The surface that the binder covers on its target, a PDZ domain-containing protein from Actinomadura, is built from several strands, their adjoining loops and a short stretch of helix. It mixes acidic and basic side chains with exposed nonpolar ones. The binder is an antibody Fv. All structures and effects on binding described here come from structure prediction, not laboratory measurement.

Target sequence: MIAMSTMKAPTTHGRIAAKYHNDWGKGPRVMSVEQGSKTAKSGLMVDDIIMKIDGKPCKTKAEMDAALADKRAGNPVSVVVDRDGRNTAFNVTLDPA

Starting design: VH: QVQLVQSGGGVVQPGRSLKLSCLASGYSITDYNSNWVKQRPGRGLEWIGRIFHDGSYTHYNQDFKDRFTISRDKSKNTLYLQMNSLRPEDTAVYYCARSEDGAFSDWGQGTLVTVSS VL: DIQMTQSPSTLSASVGDRVTITCKASENIVIFLSWYQQKPGKAPKLLIYGASKLQTGVPSRFSGSGSGTDFTLTISSLQPDDFATYYCGQTFNHPRTFGQGTKVEVK

Here is the predicted structure of the unmutated complex.
């Protein structure tokens, strides 16, 4: 028997595990963060507005999805958010789509 | 020096409306998110909601969403809480507060609202 | 809603005592927990944010620890100025919620 039960299967596309409101002036606004997600453990907070992902500006949910298109679950991405009116940068470990 | 000076409280009859004010100084309300918090006598703190620093969005605690409206006038650097259809359980001290890194870093002195017949 | 439960509700202490107050969240809030001090007739004052970061101007006898669901505020040597009510609050999700408070009073 091969040890396939111990090998990590190829991952699916990655996502930032949160619900968004699409704020056309600035970027997707985080309305909630999924409990227990890698996104939550990475430090995303409700009311953060996603400004950039890996240096790419994100003014809409569609632009955020595009910035994540070649990323897999478990991949890190750098994000810049507007948190309470100030830009805050950190890494998010992506959750399975 | 960051300061939040509140006004507009008082004694009102049930069913009436009241508008509270919170004048900010030492910073622009367009640079930080702002909040309103309720504290009833002998009870803890209840978050009412927040208005985003760009004024484009306000998020409410569902318990207040139907009767309370948060607004601002950026030219006066002032936040407002409009309270409608007041009830005796709305008797409380109301605070405005500035957010920083998610926490409420600066608070106004509080405004007492008393709703009684 | 994320419920925040503080223990104890009331604590009697003397100047010089080590005081420990706990706060438990009903859901994992990572480190997005703040501590506030409130004296009668006054607004709350931020002491600790991000579970363990001391706000500017707050004496170093105050410290915070914890992550996930269990958090602690510690006063290493209680001073006369520290008799007050203490609240925790979570900033992870909406609605923002607070613990019911812990009153620290003179023994």
């Amino acid at each position: 028997m091969i040890a396939m039960s111990t090998m990590k299967a190829p991952t699916t596309h990655g996502r930032i595990a949160a619900k968004y409101h699409n704020d056309w002036g600035k970027g997707p606004r985080v309305m909630s963060v999924e409990q227990g997600s890698k996104t939550a453990k990475s430090g995303l907070m409700v009311d953060d507005i996603i400004m950039k992902i890996d240096g790419k500006p994100c003014k809409t949910k569609a632009e955020m999805d595009a910035a994540l298109a070649d990323k897999r679950a478990g991949n890190p991405v750098s994000v810049v958010v507007d948190r309470d009116g100030r830009n805050t940068a950190f890494n998010v470990t992506l959750d399975p789509a | 020096q960051v300061q939040l000076v509140q006004s507009g409280g008082g004694v009102v009859q049930p069913g009436r409306s009241l508008k509270l004010s919170c004048l900010a100084s030492g910073y622009s309300i367009t640079d930080y998110n702002s909040n309103w918090v309720k504290q009833r006598p002998g009870r803890g703190l209840e978050w009412i909601g927040r208005i985003f620093h760009d004024g484009s969005y306000t998020h409410y605690n569902q318990d207040f969403k139907d009767r309370f409206t948060i607004s601002r006038d950026k030219s006066k650097n002032t936040l407002y809480l409009q309270m409608n259809s007041l009830r005796p359980e709305d008797t409380a001290v109301y605070y405005c507060a500035r957010s920083e890194d998610g926490a409420f870093s600066d608070w106004g002195q509080g405004t007492l609202v008393t709703v009684s017949s | 809603d994320i419920q925040m439960t503080q223990s104890p509700s009331t604590l009697s202490a003397s100047v010089g005592d080590r005081v420990t107050i706990t706060c438990k969240a009903s859901e994992n809030i990572v480190i997005f927990l703040s501590w506030y001090q409130q004296k009668p007739g006054k607004a709350p004052k931020l002491l600790i944010y991000g579970a363990s970061k001391l706000q500017t101007g707050v004496p170093s006898r105050f410290s915070g620890s914890g992550s996930g669901t269990d958090f602690t505020l510690t006063i290493s040597s209680l001073q006369p100025d520290d008799f007050a009510t203490y609240y925790c609050g979570q900033t992870f999700n909406h609605p923002r919620t607070f613990g019911q408070g812990t009153k620290v009073e003179v023994k």

Numbering runs sequentially along each chain, without an antibody scheme. Binder residues are marked heavy-chain or light-chain, and unmarked residues belong to the target. Initially, the heavy chain covers R29 and the region from D82 to R86, the light chain lies over V33, A40 and M45, and the two meet at D47. Each variant is made from and compared with the reference, the best design so far.

Due to F to Q at light-chain position 92 and R to F at light-chain position 96, the predicted interaction is neither noticeably reinforced nor undermined. The glutamine trades packing on V33 and A40 for hydrogen bonds to the backbone of L44 and V46. The new phenylalanine rests on V46, where arginine formed a salt bridge with D47. Gains and losses may balance, and the starting design remains the reference.

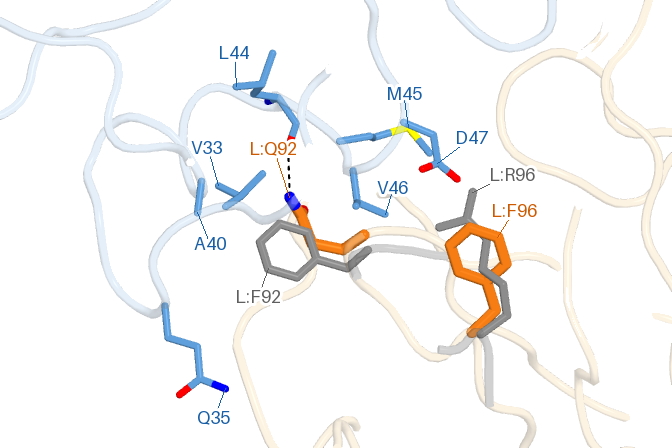
Light-chain F to Q at position 92 and R to F at position 96 near target V33, A40, L44, V46 and D47, with old side chains gray, new ones orange and target residues blue. Only one of the repeated predictions is pictured each time, with dashes for its possible hydrogen bonds; the text counts only contacts that most of the models share.

For Y to S at heavy-chain position 57 and F to Y at light-chain position 92, the model expects binding to fall. Serine only grazes R29, where the original ring lay against R29 and M31. The new tyrosine keeps A40 and adds a backbone hydrogen bond with V46, but heavy-chain R50 and D101 lose their bonds to D84. The thinner heavy-chain interface is a plausible cause.

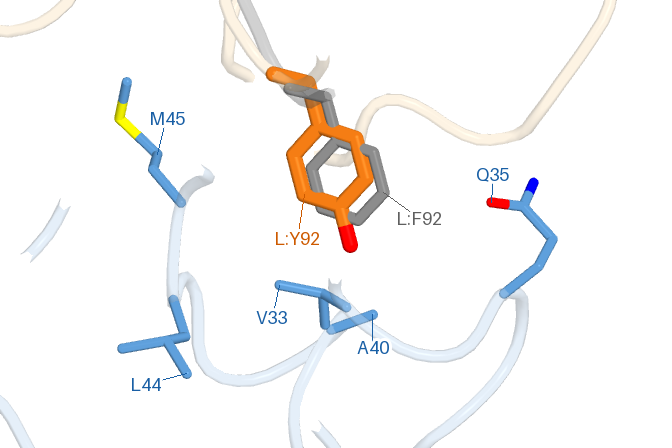
Light-chain F to Y at position 92, beside target V33, Q35 and A40.

A variant with R to E at heavy-chain position 50, E to Y at heavy-chain position 100 and F to S at light-chain position 92 is predicted to associate far less readily than the reference. It cannot be placed reliably on the target. Heavy-chain R50 pairs with D47 and D84 in the reference, so glutamate probably introduces repulsion, although the other mutations may contribute.

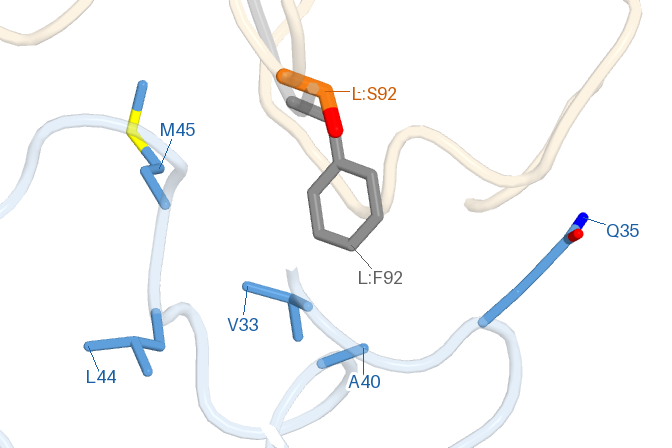
Light-chain F to S at position 92, beside target V33, Q35 and A40.

The heavy-chain pair F to L at position 52 and E to T at position 100 is computed to be strongly affinity-reducing, with no dependable bound structure. In the reference, the glutamate hardly reaches D84, whereas the phenylalanine spans R29, D47 and I49. Loss of that broad ring is the likelier explanation.

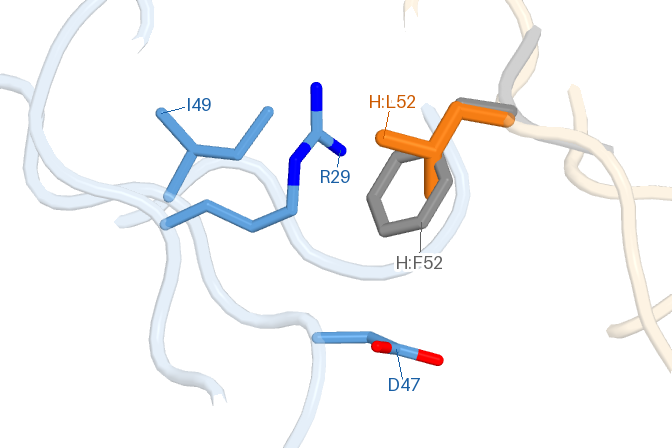
Heavy-chain F to L at position 52, superposed on the reference pose, with target R29, D47 and I49.

With F to M at heavy-chain position 52 and S to N at heavy-chain position 56, the binder is predicted to engage the target much less strongly. Its placement is uncertain. Flexible methionine may be a poor substitute for a flat ring, and asparagine may not reproduce the serine's hydrogen bond to R29.

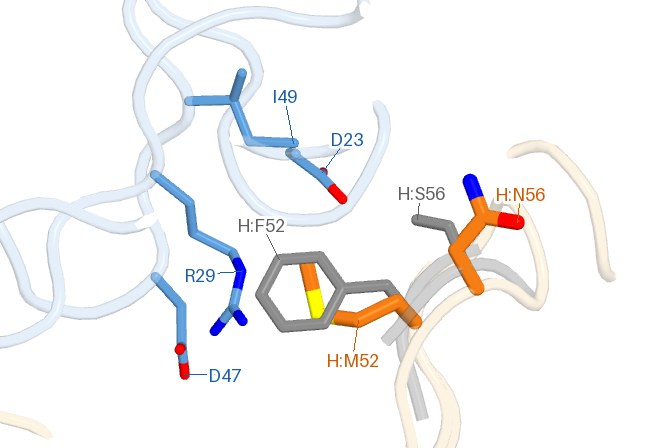
Heavy-chain F to M at position 52 and S to N at position 56, near target D23, R29, D47 and I49.

Due to S to L at heavy-chain position 56, F to D at light-chain position 92 and N to I at light-chain position 93, the modelled interaction is severely undermined. No trustworthy complex emerges. Leucine cannot supply the side-chain hydrogen bond to R29, and aspartate would put a charge against nonpolar V33 and A40. The replaced asparagine makes only glancing contacts in the reference.

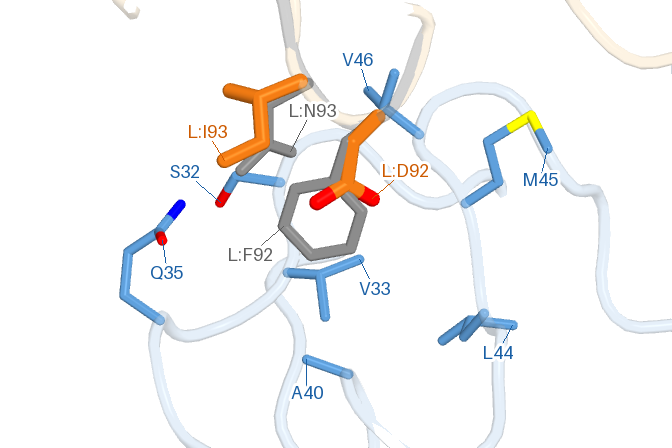
Light-chain F to D at position 92 and N to I at position 93, superposed on the reference pose, with target S32, V33, A40 and V46.

For R to G at heavy-chain position 50, S to F at heavy-chain position 99 and F to L at light-chain position 92, the model expects binding to fall sharply. The bound geometry is unresolved. Glycine removes the salt bridges to D47 and D84, phenylalanine may crowd D84 where serine fits, and leucine offers V33 and A40 less surface.

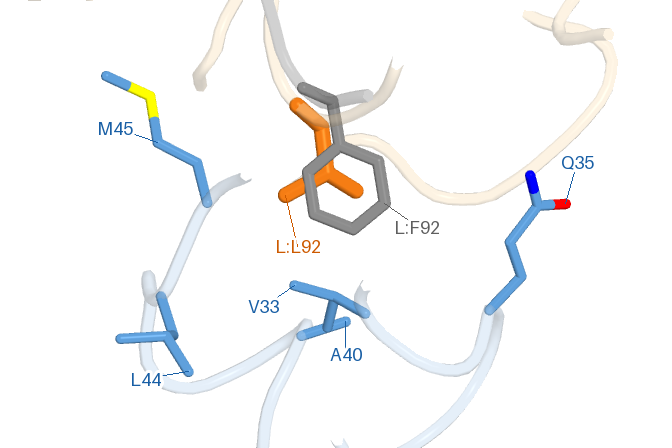
Light-chain F to L at position 92, beside target V33, A40 and M45.

The light-chain variant combining V to N at position 30, N to Y at position 93 and R to Y at position 96 is expected to associate far less readily, and has no settled orientation. It gives up a nonpolar partner for A40 and a salt bridge to D47. Since the first variant tolerates losing that bridge, this loss alone seems an insufficient explanation.

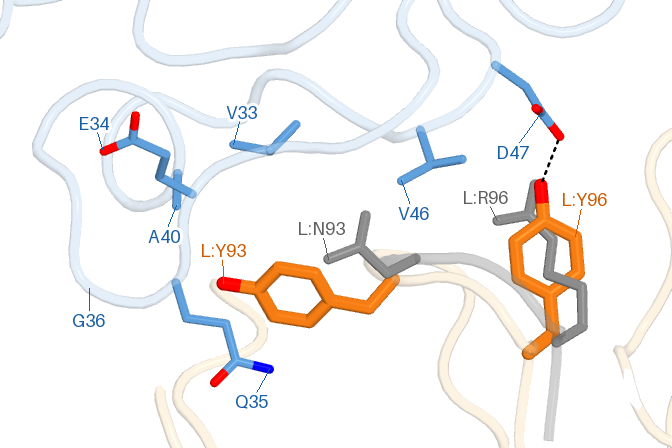
Light-chain N to Y at position 93 and R to Y at position 96, near target V33, V46 and D47.

The heavy-chain mutations F to R at position 52 and S to F at position 56 together rank as strongly affinity-reducing in the prediction. Their new contacts cannot be assigned with confidence. The aromatic packing on R29 and the hydrogen bond to it are both replaced, which may leave this loop poorly anchored.

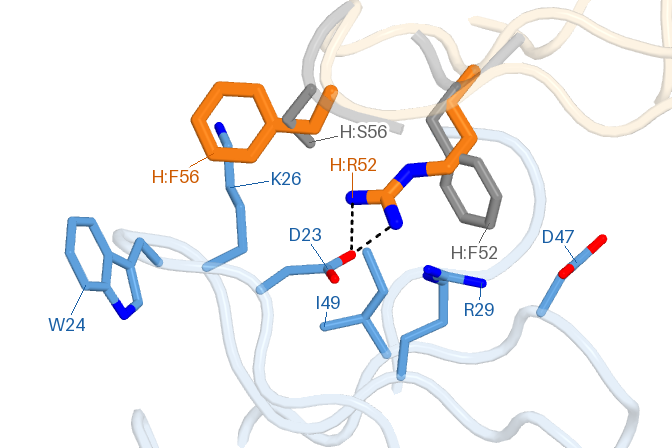
Heavy-chain F to R at position 52 and S to F at position 56, near target W24, R29, D47 and I49.

Carrying Y to D at heavy-chain position 32 and D to Q at heavy-chain position 101, the binder is modelled as engaging the target far less strongly, without a credible bound arrangement. Aspartate could attract R86 but lacks the ring that lies against it, and glutamine might disturb the backbone hydrogen bond to D84. The two effects cannot be separated.

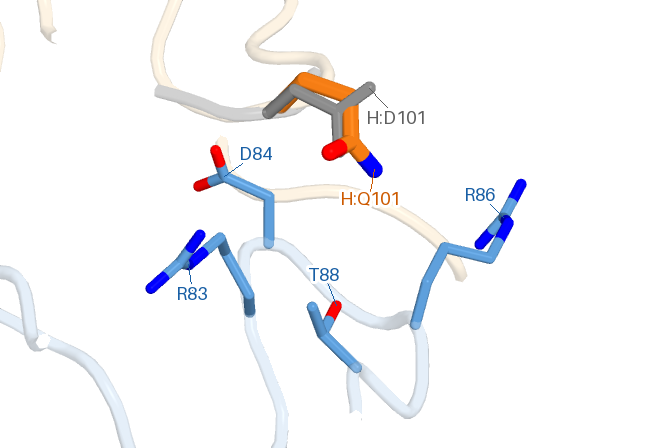
Heavy-chain D to Q at position 101, beside target R83, D84 and R86.

Due to F to R at heavy-chain position 52 and E to D at heavy-chain position 100, the predicted interaction is greatly undermined. The arginine forms salt bridges with D47 and D82 and still touches I49, while the aspartate stays peripheral. Heavy-chain D101 gains a bridge to R83, and light-chain R96 loses its bridge to D47. These contacts do not explain so large a decline, but every variant lacking heavy-chain F52 fares badly, suggesting that the ring matters.

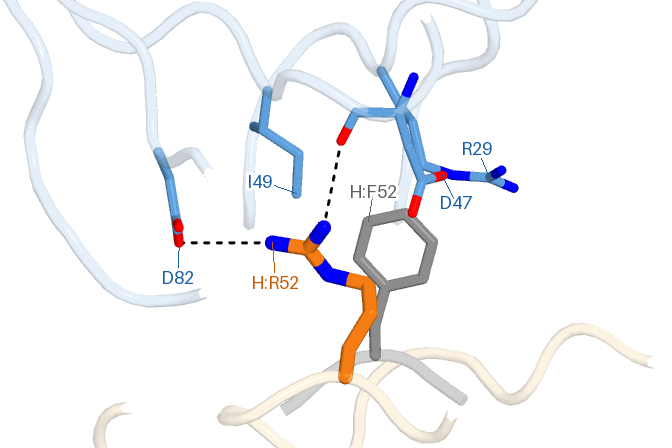
Heavy-chain F to R at position 52, among target R29, D47, I49 and D82.

For G to N at heavy-chain position 55 and F to R at light-chain position 32, the model expects binding to rise. Asparagine hydrogen-bonds to D23, where glycine had no lasting contact. Arginine preserves the packing on G43 and M45 and adds a hydrogen bond to the G43 backbone, while heavy-chain D54 gains a salt bridge with R29. These additions apparently outweigh the arginine's proximity to positively charged R83. Both mutations enter the reference.

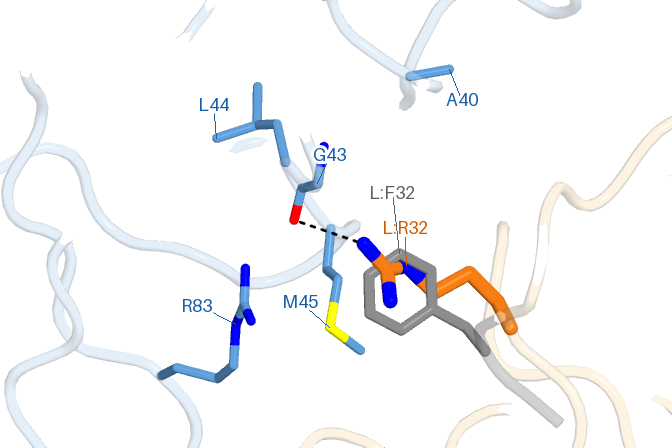
Light-chain F to R at position 32, near target G43, M45 and R83.

The variant with Y to G at heavy-chain position 57, S to V at heavy-chain position 99 and R to Y at light-chain position 32 is predicted to associate less readily. Valine still meets D84, and the new tyrosine hydrogen-bonds to the backbone of G43 and L44. Glycine forfeits the ring's packing on W24, the most evident loss, though not an isolated one.

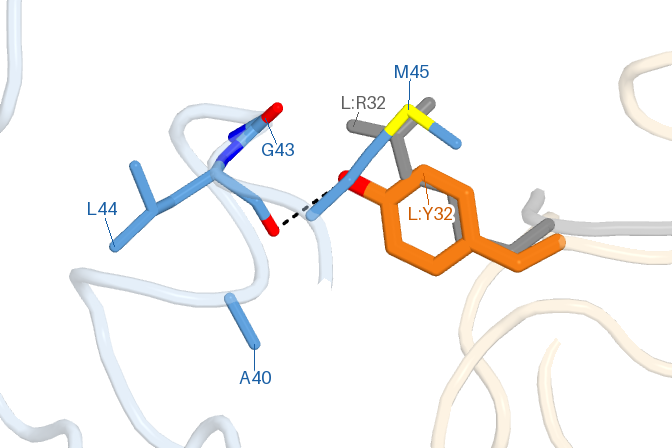
Light-chain R to Y at position 32, near target G43, L44 and M45.

Together, D to N at heavy-chain position 101 and Q to H at light-chain position 55 are computed to be affinity-enhancing. Asparagine keeps the backbone hydrogen bond to D84, and neither light-chain residue contacts the target consistently. The contacts do not account for the gain, although removing a negative charge near D84 may help. Both mutations are carried forward.

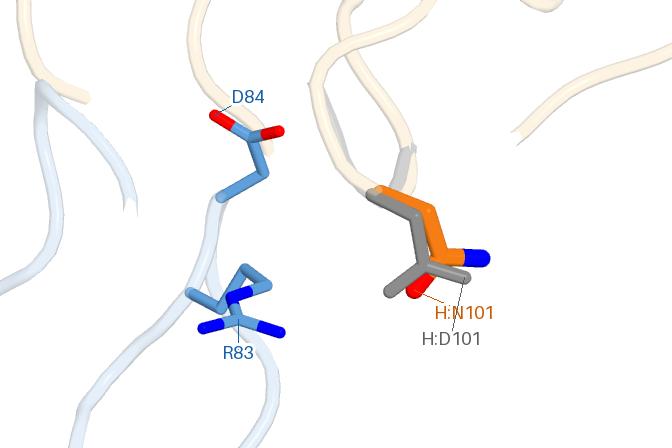
Heavy-chain D to N at position 101, beside target R83 and D84.

With D to M at heavy-chain position 54 and R to T at light-chain position 96, the binder is expected to engage the target much less strongly. The model finds no convincing placement. Salt bridges to R29 and D47 are removed together, and neutral replacements probably cannot compensate.

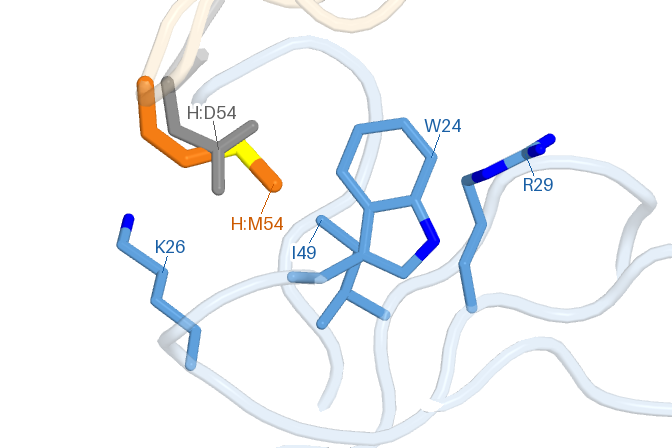
Heavy-chain D to M at position 54, near target W24, K26 and R29.

Due to N to L at light-chain position 28 and F to W at light-chain position 92, the modelled interaction is heavily undermined. Locally, contacts increase: the leucine backbone hydrogen-bonds to Q35, and tryptophan reaches V33 as well as Q35 and A40. However, heavy-chain N55, Y57 and H59 lose D23, H21 and M31, respectively. The larger ring may shift the binder at the heavy chain's expense.

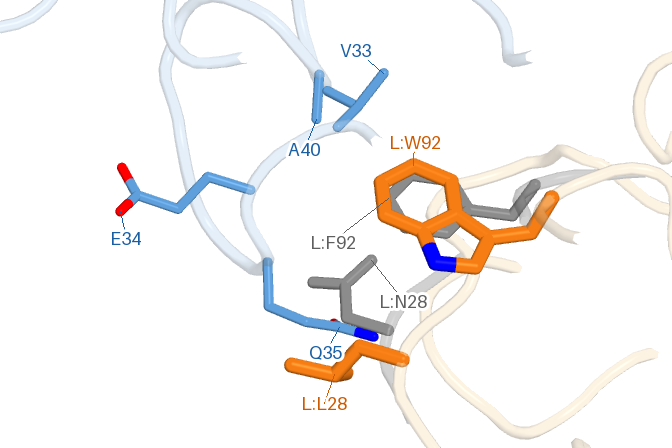
Light-chain F to W at position 92 and N to L at position 28, near target V33, Q35 and A40.

For N to Y at light-chain position 28 and F to I at light-chain position 92, the model expects binding to fall steeply. The complex is too uncertain to inspect. Branched isoleucine may not match the ring's fit against Q35 and A40, and tyrosine adds bulk where asparagine only brushes Q35.

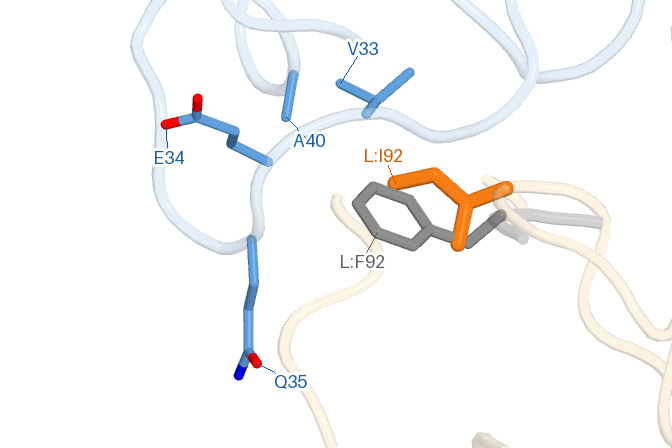
Light-chain F to I at position 92, beside target V33, Q35 and A40.

A variant combining S to A at heavy-chain position 99, E to Q at heavy-chain position 100 and I to N at light-chain position 31 is predicted to associate more readily. Alanine stays against D84, glutamine remains at its fringe, and the light-chain site makes no stable contact. Heavy-chain N33 gains a backbone hydrogen bond with D84 and heavy-chain F52 reaches M31, although light-chain R32 loses its hydrogen bond to G43. Less negative charge near D84 may again contribute. All three mutations are kept.

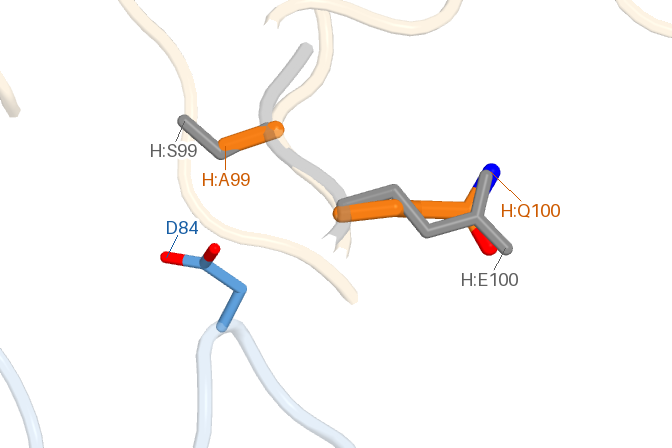
Heavy-chain S to A at position 99 and E to Q at position 100, beside target D84.

This variant is the best overall, with a confidently modelled interface and predicted binding far better than that of the starting design. It carries heavy-chain N55, A99, Q100 and N101, and light-chain N31, R32 and H55.

Final design: VH: QVQLVQSGGGVVQPGRSLKLSCLASGYSITDYNSNWVKQRPGRGLEWIGRIFHDNSYTHYNQDFKDRFTISRDKSKNTLYLQMNSLRPEDTAVYYCARAQNGAFSDWGQGTLVTVSS VL: DIQMTQSPSTLSASVGDRVTITCKASENIVNRLSWYQQKPGKAPKLLIYGASKLHTGVPSRFSGSGSGTDFTLTISSLQPDDFATYYCGQTFNHPRTFGQGTKVEVK

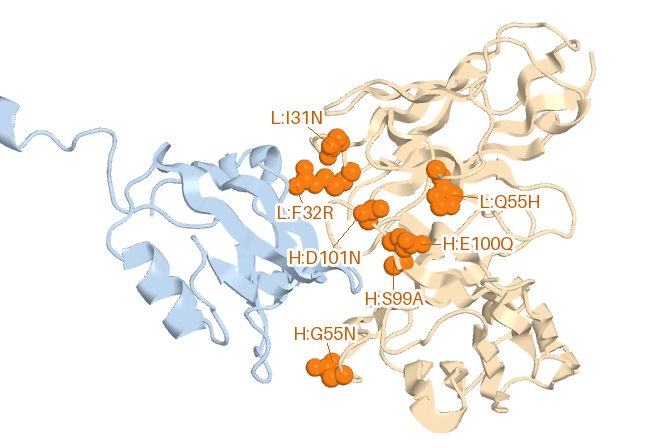
The whole final complex, with the target pale blue, the binder pale orange and side chains that differ from the start as orange spheres.

The predictions favor a binder that treats the target's two central aspartates differently. D47 is met by positive or hydrogen-bonding side chains: heavy-chain R50 and light-chain H94 and R96. D84 is held by heavy-chain N33 and the backbone of heavy-chain N101 and G102, and appears to suit a small residue at heavy-chain position 99 followed by two neutral amides. Aromatic rings are favored at heavy-chain positions 32, 52 and 57, covering R86 and the surface around R29 and M31, with heavy-chain D54 countering the charge of R29. On the light chain, the preferred arrangement has phenylalanine at position 92 against A40, and a residue at position 32 that both packs on M45 and hydrogen-bonds to the nearby backbone.

The predictions disfavor replacing heavy-chain F52, removing the positive charge of heavy-chain R50, truncating heavy-chain Y57 and giving up the salt bridges of heavy-chain D54 and light-chain R96 together. Among replacements for light-chain F92, only glutamine appears in a variant that holds level. Because every variant combines mutations, these preferences are inferences about groups of changes, and additional local contacts do not by themselves ensure better predicted binding.